# Mutating a minibinder against a transglycosylase SLT domain

The surface this binder covers is a patchwork of helices and loops, with exposed hydrophobic side chains, serines and cysteines among charged residues. It belongs to a transglycosylase SLT domain-containing protein from the Patescibacteria group.

Target sequence, possibly one domain of the protein: MVLASISGAQSPAQVKELPKVETSVTESSVVKKASNKEIENIMGTEEYVRQYFSDIPIMIRIAKCESTFRQLDKDGKVHRGIVNSRDVGVMQINEHYHLDQANKKDLNIYTIEGNTAYARDLYNREGTQPWSSSKPCWGKYENKELAINVK

Starting minibinder, 87 residues: SSPAEEVLEMVDELDEGDEEAFNRFLDFFDERDLEELEELIDDKDVFEEIYRRRRRRSGMSPEEAAEFAKRLKHMLQYVYFRKEEAQ

The two are predicted to dock like this:
């Protein structure tokens, strides 16, 4: 049985050059709807994560499952999970458990850069275990195995 | 009844190891199109109610009920992504 817990992540992001966040497009045409802007925000985060974790592809699947590639919600506040979640951002780093350590490493988990970098550090230390609660999404299971994990 | 109400009723029947109940639950979601699935998966009120109902089970701690709701959401995300790839 899984206890309440913790997911969470991190390493300093010193591994590779990263693309700058795009300001969205710009030119021309323009004026678009709020849905287009929302889509551009999500795609920017996905592109960042795919490039940052190109050397650890399972982390890309974990990001998709944990947050659907969301660092921020539509209101500009950091994305959090369901049910009183202290999990933060694109890799759902638990701030109760990890905030102090992330700050000591000078990684701001409320930004995409610090969130992914802390996640890399944590992956290097613990593998995928910090994200085990989302394993039903990113792991490969048969339906009968998922039924055993229902409690 | 609404899709959300049906989800809540099916979740109340899920017990550890009950493959038939779990398969009926997954079949319900496989029958929905991507838009319906996305609306259900993103409905935080449904998962709060799933949590509250699970908390009422004997021996279930708050942490265990929260983990159940989170794991269930992730299982539904898996169904959504699998269906999205097939389309």
């Amino acid at each position: 049985m899984v206890l309440a817990s913790i997911s969470g992540a991190q390493s300093p992001a010193q591994v590779k050059e990263l693309p700058k966040v795009e300001t969205s497009v710009t030119e021309s045409s323009v004026v678009k709807k709020a849905s287009n802007k929302e889509i551009e925000n999500i795609m920017g985060t996905e592109e960042y994560v795919r490039q940052y974790f190109s050397d650890i592809p399972i982390m890309i699947r974990i990001a998709k499952c944990e947050s659907t590639f969301r660092q921020l919600d539509k209101d500009g506040k950091v994305h959090r999970g369901i049910v009183n979640s202290r999990d933060v951002g694109v890799m759902q780093i638990n701030e109760h458990y990890h905030l102090d350590q992330a700050n000591k490493k000078d990684l701001n988990i409320y930004t995409i850069e610090g969130n992914t970098a802390y996640a890399r550090d944590l992956y290097n230390r613990e593998g995928t275990q910090p994200w085990s609660s989302s394993k039903p999404c990113w792991g490969k299971y048969e339906n009968k195995e998922l039924a055993i994990n229902v409690k | 009844s609404s899709p959300a109400e049906e989800v809540l009723e099916m979740v109340d029947e899920l017990d550890e190891g009950d493959e038939e109940a779990f398969n009926r639950f997954l079949d319900f979601f496989d029958e929905r199109d991507l838009e319906e699935l996305e609306e259900l998966i993103d409905d935080k009120d449904v998962f709060e109610e799933i949590y509250r109902r699970r908390r009422r089970r004997s021996g279930m701690s708050p942490e265990e009920a929260a983990e159940f709701a989170k794991r269930l959401k992730h299982m539904l995300q898996y169904v959504y992504f699998r269906k999205e790839e097939a389309q």

Initially, binder helix 4 meets target loop residues I82 and V83, while helix 5 runs past target C65, S134 and C137. Every structure and outcome here reflects a computational prediction rather than a laboratory measurement. Each trial is compared with the parent sequence, meaning the best design so far.

## Trial 1: F47N

When F47N is modeled, the complex is strongly destabilized. Binder F47, on helix 4, rests against target I82, whereas the asparagine variant cannot be placed reliably. A small polar amide is probably a poor partner for that hydrophobic side chain.

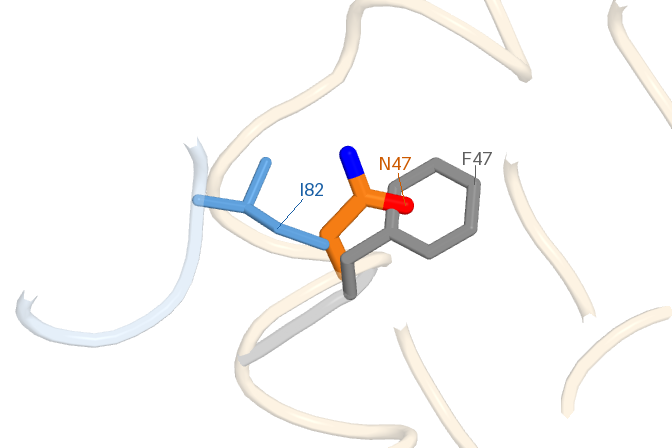
F47N beside target I82, overlaid on the parent pose, with the old side chain gray, the new one orange and target residues blue. Each close-up shows one of several predicted models, with close polar atoms joined by dashes; a bond that most other predictions lack is treated as absent in the text.

## Trial 2: L14G+E16D+E67Q

With L14G+E16D+E67Q, predicted binding deteriorates sharply. Binder loop residues L14 and E16 only graze the target around V150, and binder E67 brushes target S133. The variant has no dependable placement. Such faint contacts do not explain the loss, and no single mutation can be blamed.

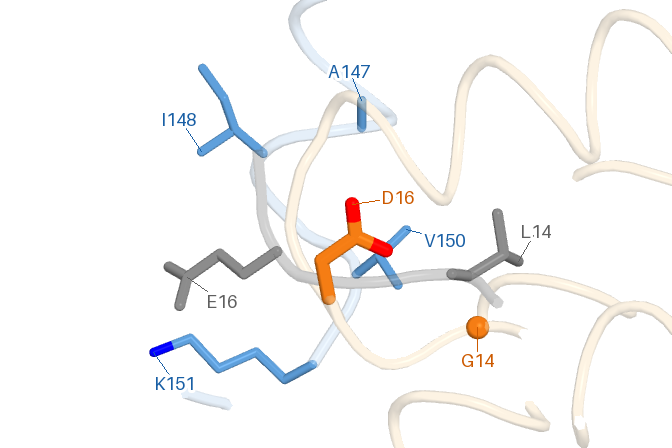
L14G and E16D overlaid on the parent pose, near target A147, I148 and V150.

## Trial 3: K70Y

K70Y is predicted to be highly unfavorable. Binder K70, on helix 5, lies against target I82 and forms a salt bridge with target D87. Tyrosine leaves the binding arrangement uncertain, plausibly because a neutral ring replaces both a positive charge and a flexible chain.

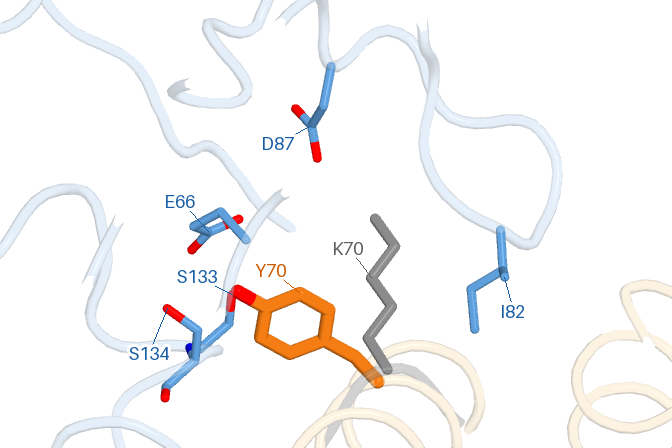
K70Y overlaid on the parent pose, near target E66, I82 and D87.

## Trial 4: D18M

Predicted binding under D18M is severely impaired. Binder D18 sits in a loop and scarcely reaches target A147, yet the methionine variant finds no convincing position. The contacts offer no explanation.

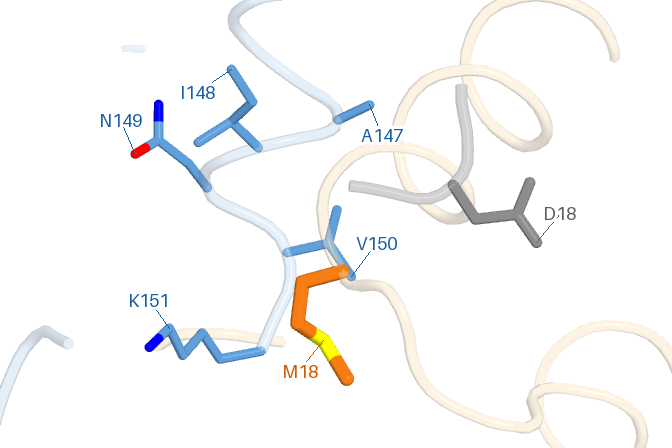
D18M overlaid on the parent pose, beside target A147 through K151.

## Trial 5: A66I

When A66I is modeled, the complex is greatly stabilized, and the mutation is carried forward. On binder helix 5, alanine grazes target V83, and isoleucine only lightly touches V83 and N84.

The whole binder shifts, however. Its F47 moves from target I82 to V83, its K44 meets I82, and its K70 reaches V83. Binder Y51 leaves V83, and binder R54 loses its hydrogen bond to the target K151 backbone. The benefit may therefore come from repositioning more than from the isoleucine's own contacts.

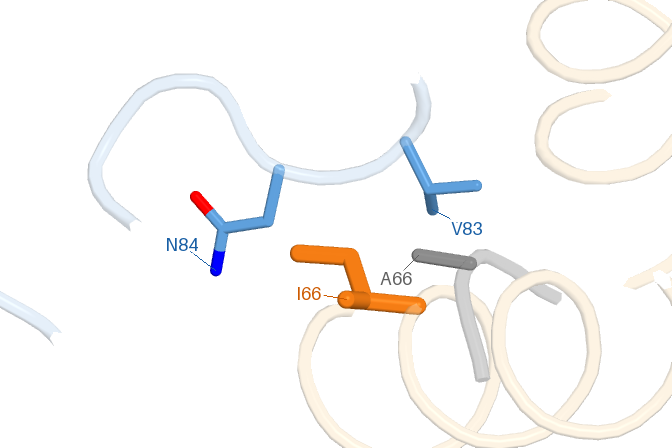
A66I beside target V83 and N84.

## Trial 6: E67I+R71Y+Y78L

With E67I+R71Y+Y78L, predicted binding falls far below that of the parent sequence. Along helix 5, E67 contacts target S133, and Y78 covers target C137 and L146. Binder R71 lies against target S133 and P136 and hydrogen-bonds to S132 and N149. The variant cannot be positioned with confidence. Losing the arginine's hydrogen bonds could matter, but this trial cannot separate the mutations.

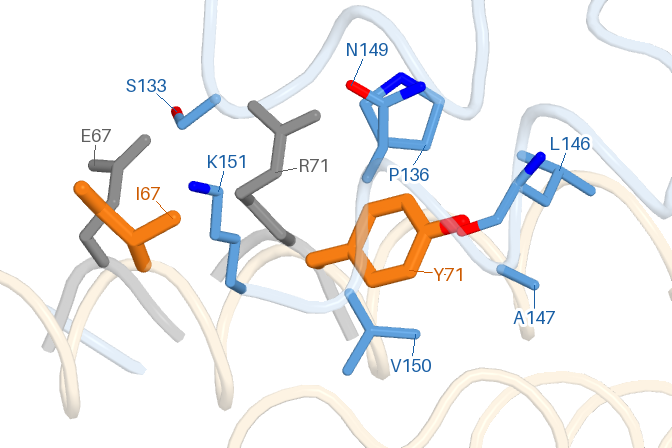
E67I and R71Y overlaid on the parent pose, near target S133, P136 and N149.

## Trial 7: H74D

H74D is computed to be very unfavorable. Binder H74, on helix 5, hydrogen-bonds to the backbone of target S133 and leans on S134. Aspartate yields no trustworthy arrangement, perhaps because shielding its charge from water is costly here.

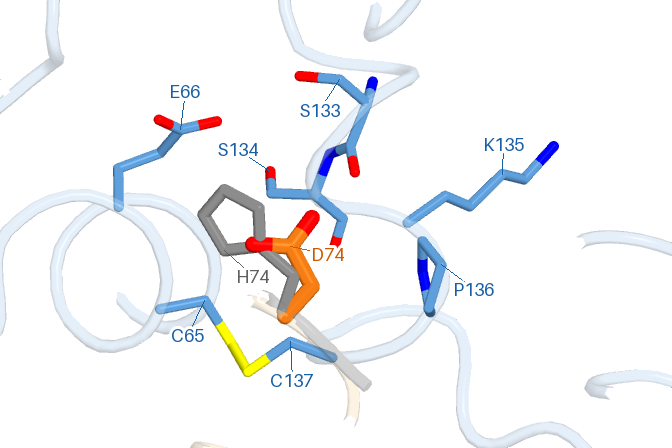
H74D overlaid on the parent pose, near target C65, E66, S133 and S134.

## Trial 8: H74F

Predicted binding under H74F is improved, and the mutation joins the parent sequence. Phenylalanine gives up the hydrogen bond to target S133, keeps contact with S134, and adds packing against C65 and E66. Together with the aspartate result, this suggests that the site values an uncharged ring more than that hydrogen bond.

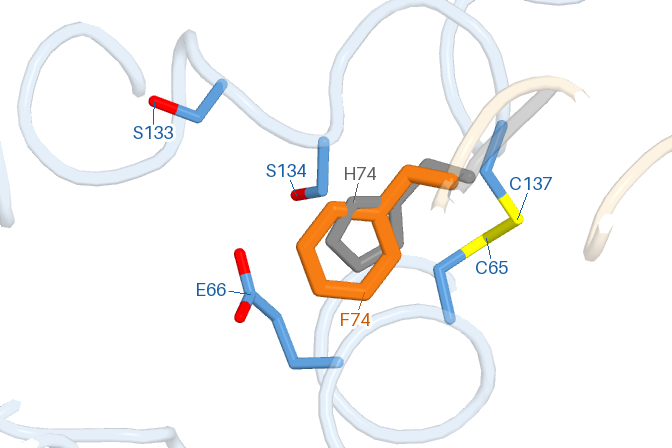
H74F among target C65, E66, S133, S134 and C137.

## Trial 9: Y78G

When Y78G is modeled, the complex is destabilized. Binder Y78 covers target C137 and L146, whereas glycine hardly reaches C137. The binder shifts, and its F22 and L26 lose their packing against target L146, A147 and N143. Removing the ring probably costs contact area, and glycine may also loosen helix 5.

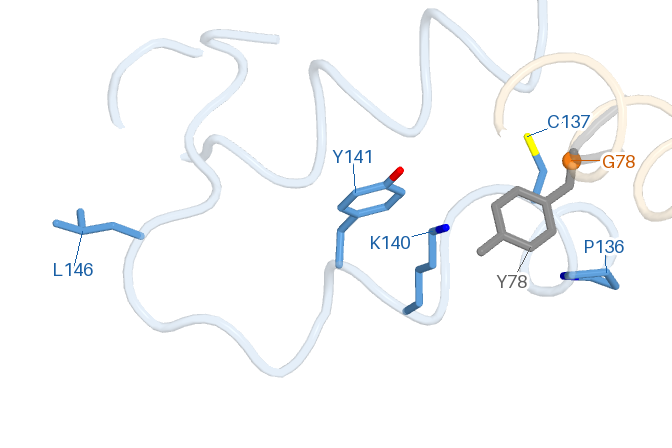
Y78G near target C137, K140, Y141 and L146.

## Trial 10: I41V+K44R+K73R

With I41V+K44R+K73R, predicted binding holds about steady, so the parent sequence stays. Binder position 41, on helix 3, grazes target I82 either way. Binder R44 retains I82 and adds hydrogen bonds to the backbone of target R80 and G81. Binder R73 keeps I82 and V83 but approaches the similarly charged target R70.

In the shifted pose, binder D42, F74 and E85 gain contacts with target I82, S133 and K64, respectively. Repulsion may offset these gains.

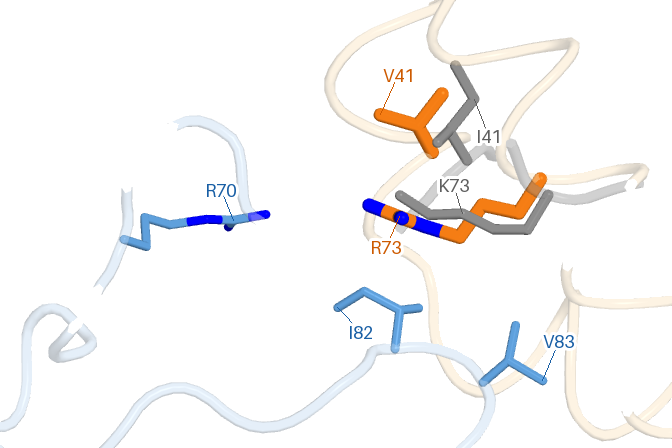
I41V and K73R near target R70, I82 and V83.

## Trial 11: Q77I

Q77I is predicted to be strongly unfavorable. Binder Q77, on helix 5, sits against target C137, while isoleucine meets target V30 in a shifted pose. Binder F74 gains target C137, but binder F81 loses target C65. The branched, nonpolar side chain may seat the helix poorly, though these exchanges hardly explain so large a loss.

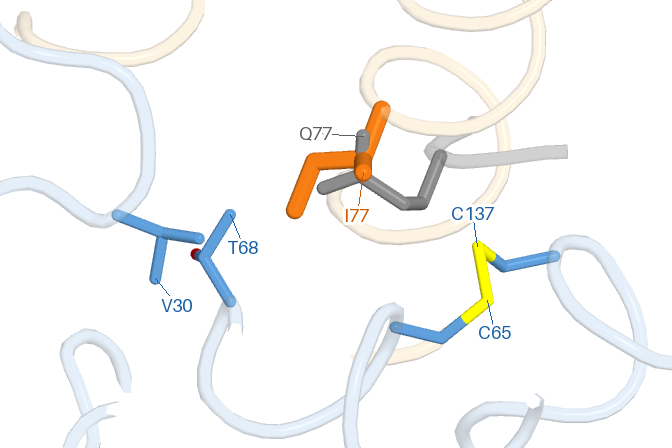
Q77I with target V30, C65, T68 and C137.

## Trial 12: I41V+R53K+F81I

Predicted binding under I41V+R53K+F81I is improved, and all three mutations are carried forward. Binder V41 still only brushes target I82, and position 53, on helix 4, has no persistent contact before or after. On helix 5, I81 keeps target K64 and C65 but releases T68 and C137.

The binder moves, bringing its D42 and F47 onto target I82 and its F74 onto C137, while its F22 and L26 lose their packing. A smaller residue at 81 might allow this reseating, but its contribution is not isolated.

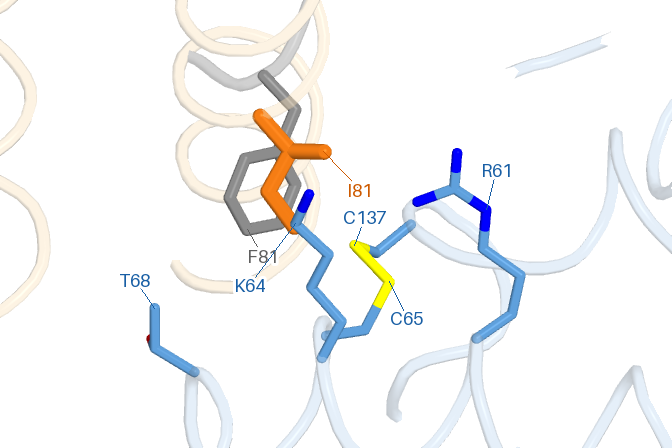
F81I near target K64, C65, T68 and C137.

## Trial 13: F47D

When F47D is modeled, the complex is severely destabilized. Binder F47 now spans target I82 and V83, and aspartate leaves the placement unresolved. As with asparagine, the likely problem is a small polar group facing a hydrophobic patch.

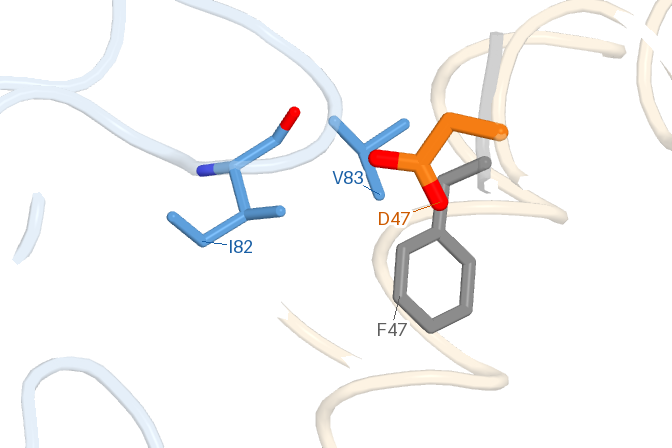
F47D overlaid on the parent pose, beside target I82 and V83.

## Trial 14: E67R

With E67R, predicted binding is roughly unchanged, and the mutation is not kept. Binder E67 now hydrogen-bonds to target S133, while arginine finds no lasting partner. Binder A69 gains target V83 as binder F47 loses I82. Tolerance of this charge reversal suggests that the hydrogen bond is dispensable.

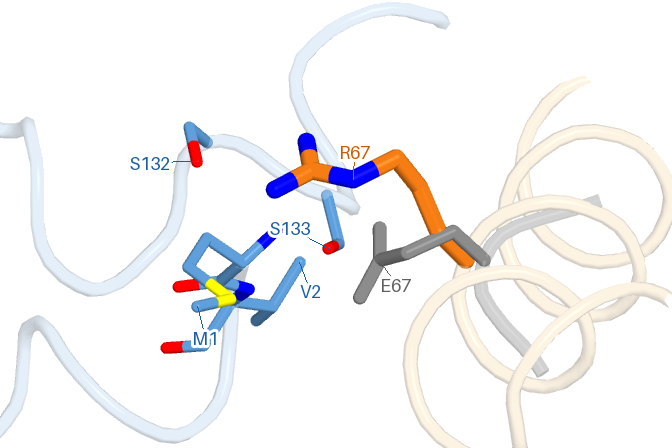
E67R with target M1, V2, S132 and S133.

## Trial 15: K70R

K70R is computed to be unfavorable. Like lysine, arginine contacts target V83 and S133 and pairs with D87, and it adds a salt bridge to target E66. Yet the binder shifts, and its F74 loses target C137. Since tyrosine also fares poorly, this position seems to need a slender shape as well as positive charge.

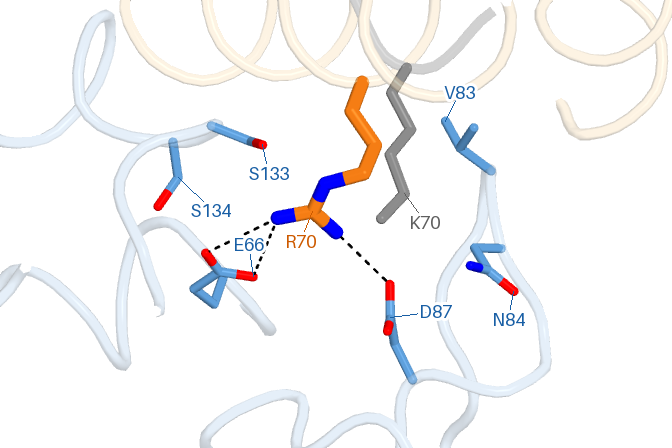
K70R among target E66, V83, D87 and S133.

## Trial 16: F74K

Predicted binding under F74K is greatly impaired. Binder F74 nestles against target C65, E66, S134 and C137, whereas the lysine variant has no well-defined placement. Both charges have now fared badly here, which suggests that ring packing matters more than possible pairing with E66.

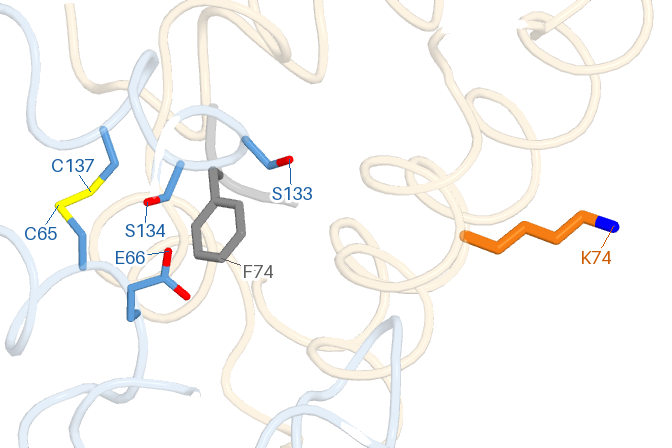
F74K overlaid on the parent pose, near target C65, E66, S134 and C137.

## The final design: I41V+R53K+A66I+H74F+F81I

The best design comes from trial 12 and is predicted to bind far better than the starting one.

Final sequence: SSPAEEVLEMVDELDEGDEEAFNRFLDFFDERDLEELEELVDDKDVFEEIYRKRRRRSGMSPEEAIEFAKRLKFMLQYVYIRKEEAQ

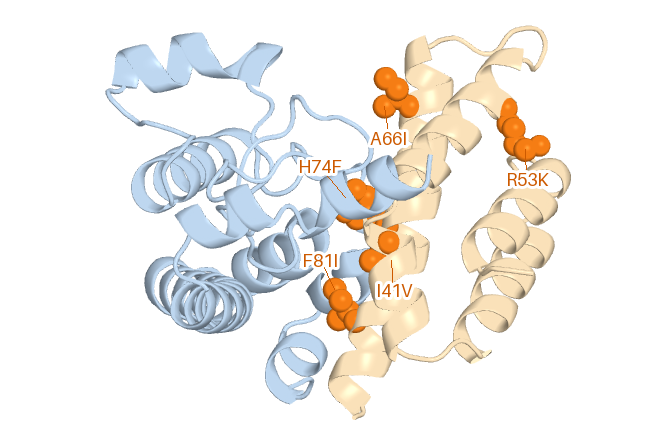
The final complex, with the target pale blue, the binder pale orange and side chains that differ from the start as orange spheres.

## What this target wants from a binder

The predictions favor hydrophobic cover for target I82 and V83, supplied by binder F47 and the carbon chains of K44, K70 and K73. Isoleucine is preferred to alanine at binder position 66, apparently for how it seats the binder. Lysine is the best residue tried at 70, where it also pairs with target D87.

Around target C65 and C137, the predictions favor phenylalanine at binder position 74, glutamine at 77 and a large side chain such as tyrosine at 78. In the final model, binder Q77 hydrogen-bonds to target T68, and I81 fits against target K64 and C65. Binder D42, E84 and E85 form salt bridges with basic target residues, although their importance is untested.

The predictions argue against small polar residues at binder position 47, bulkier replacements at 70, either charge at 74, isoleucine at 77, glycine at 78 and methionine at 18. Extra hydrogen bonds or salt bridges do not necessarily improve predicted binding, so judge each mutation by what happens across the whole interface.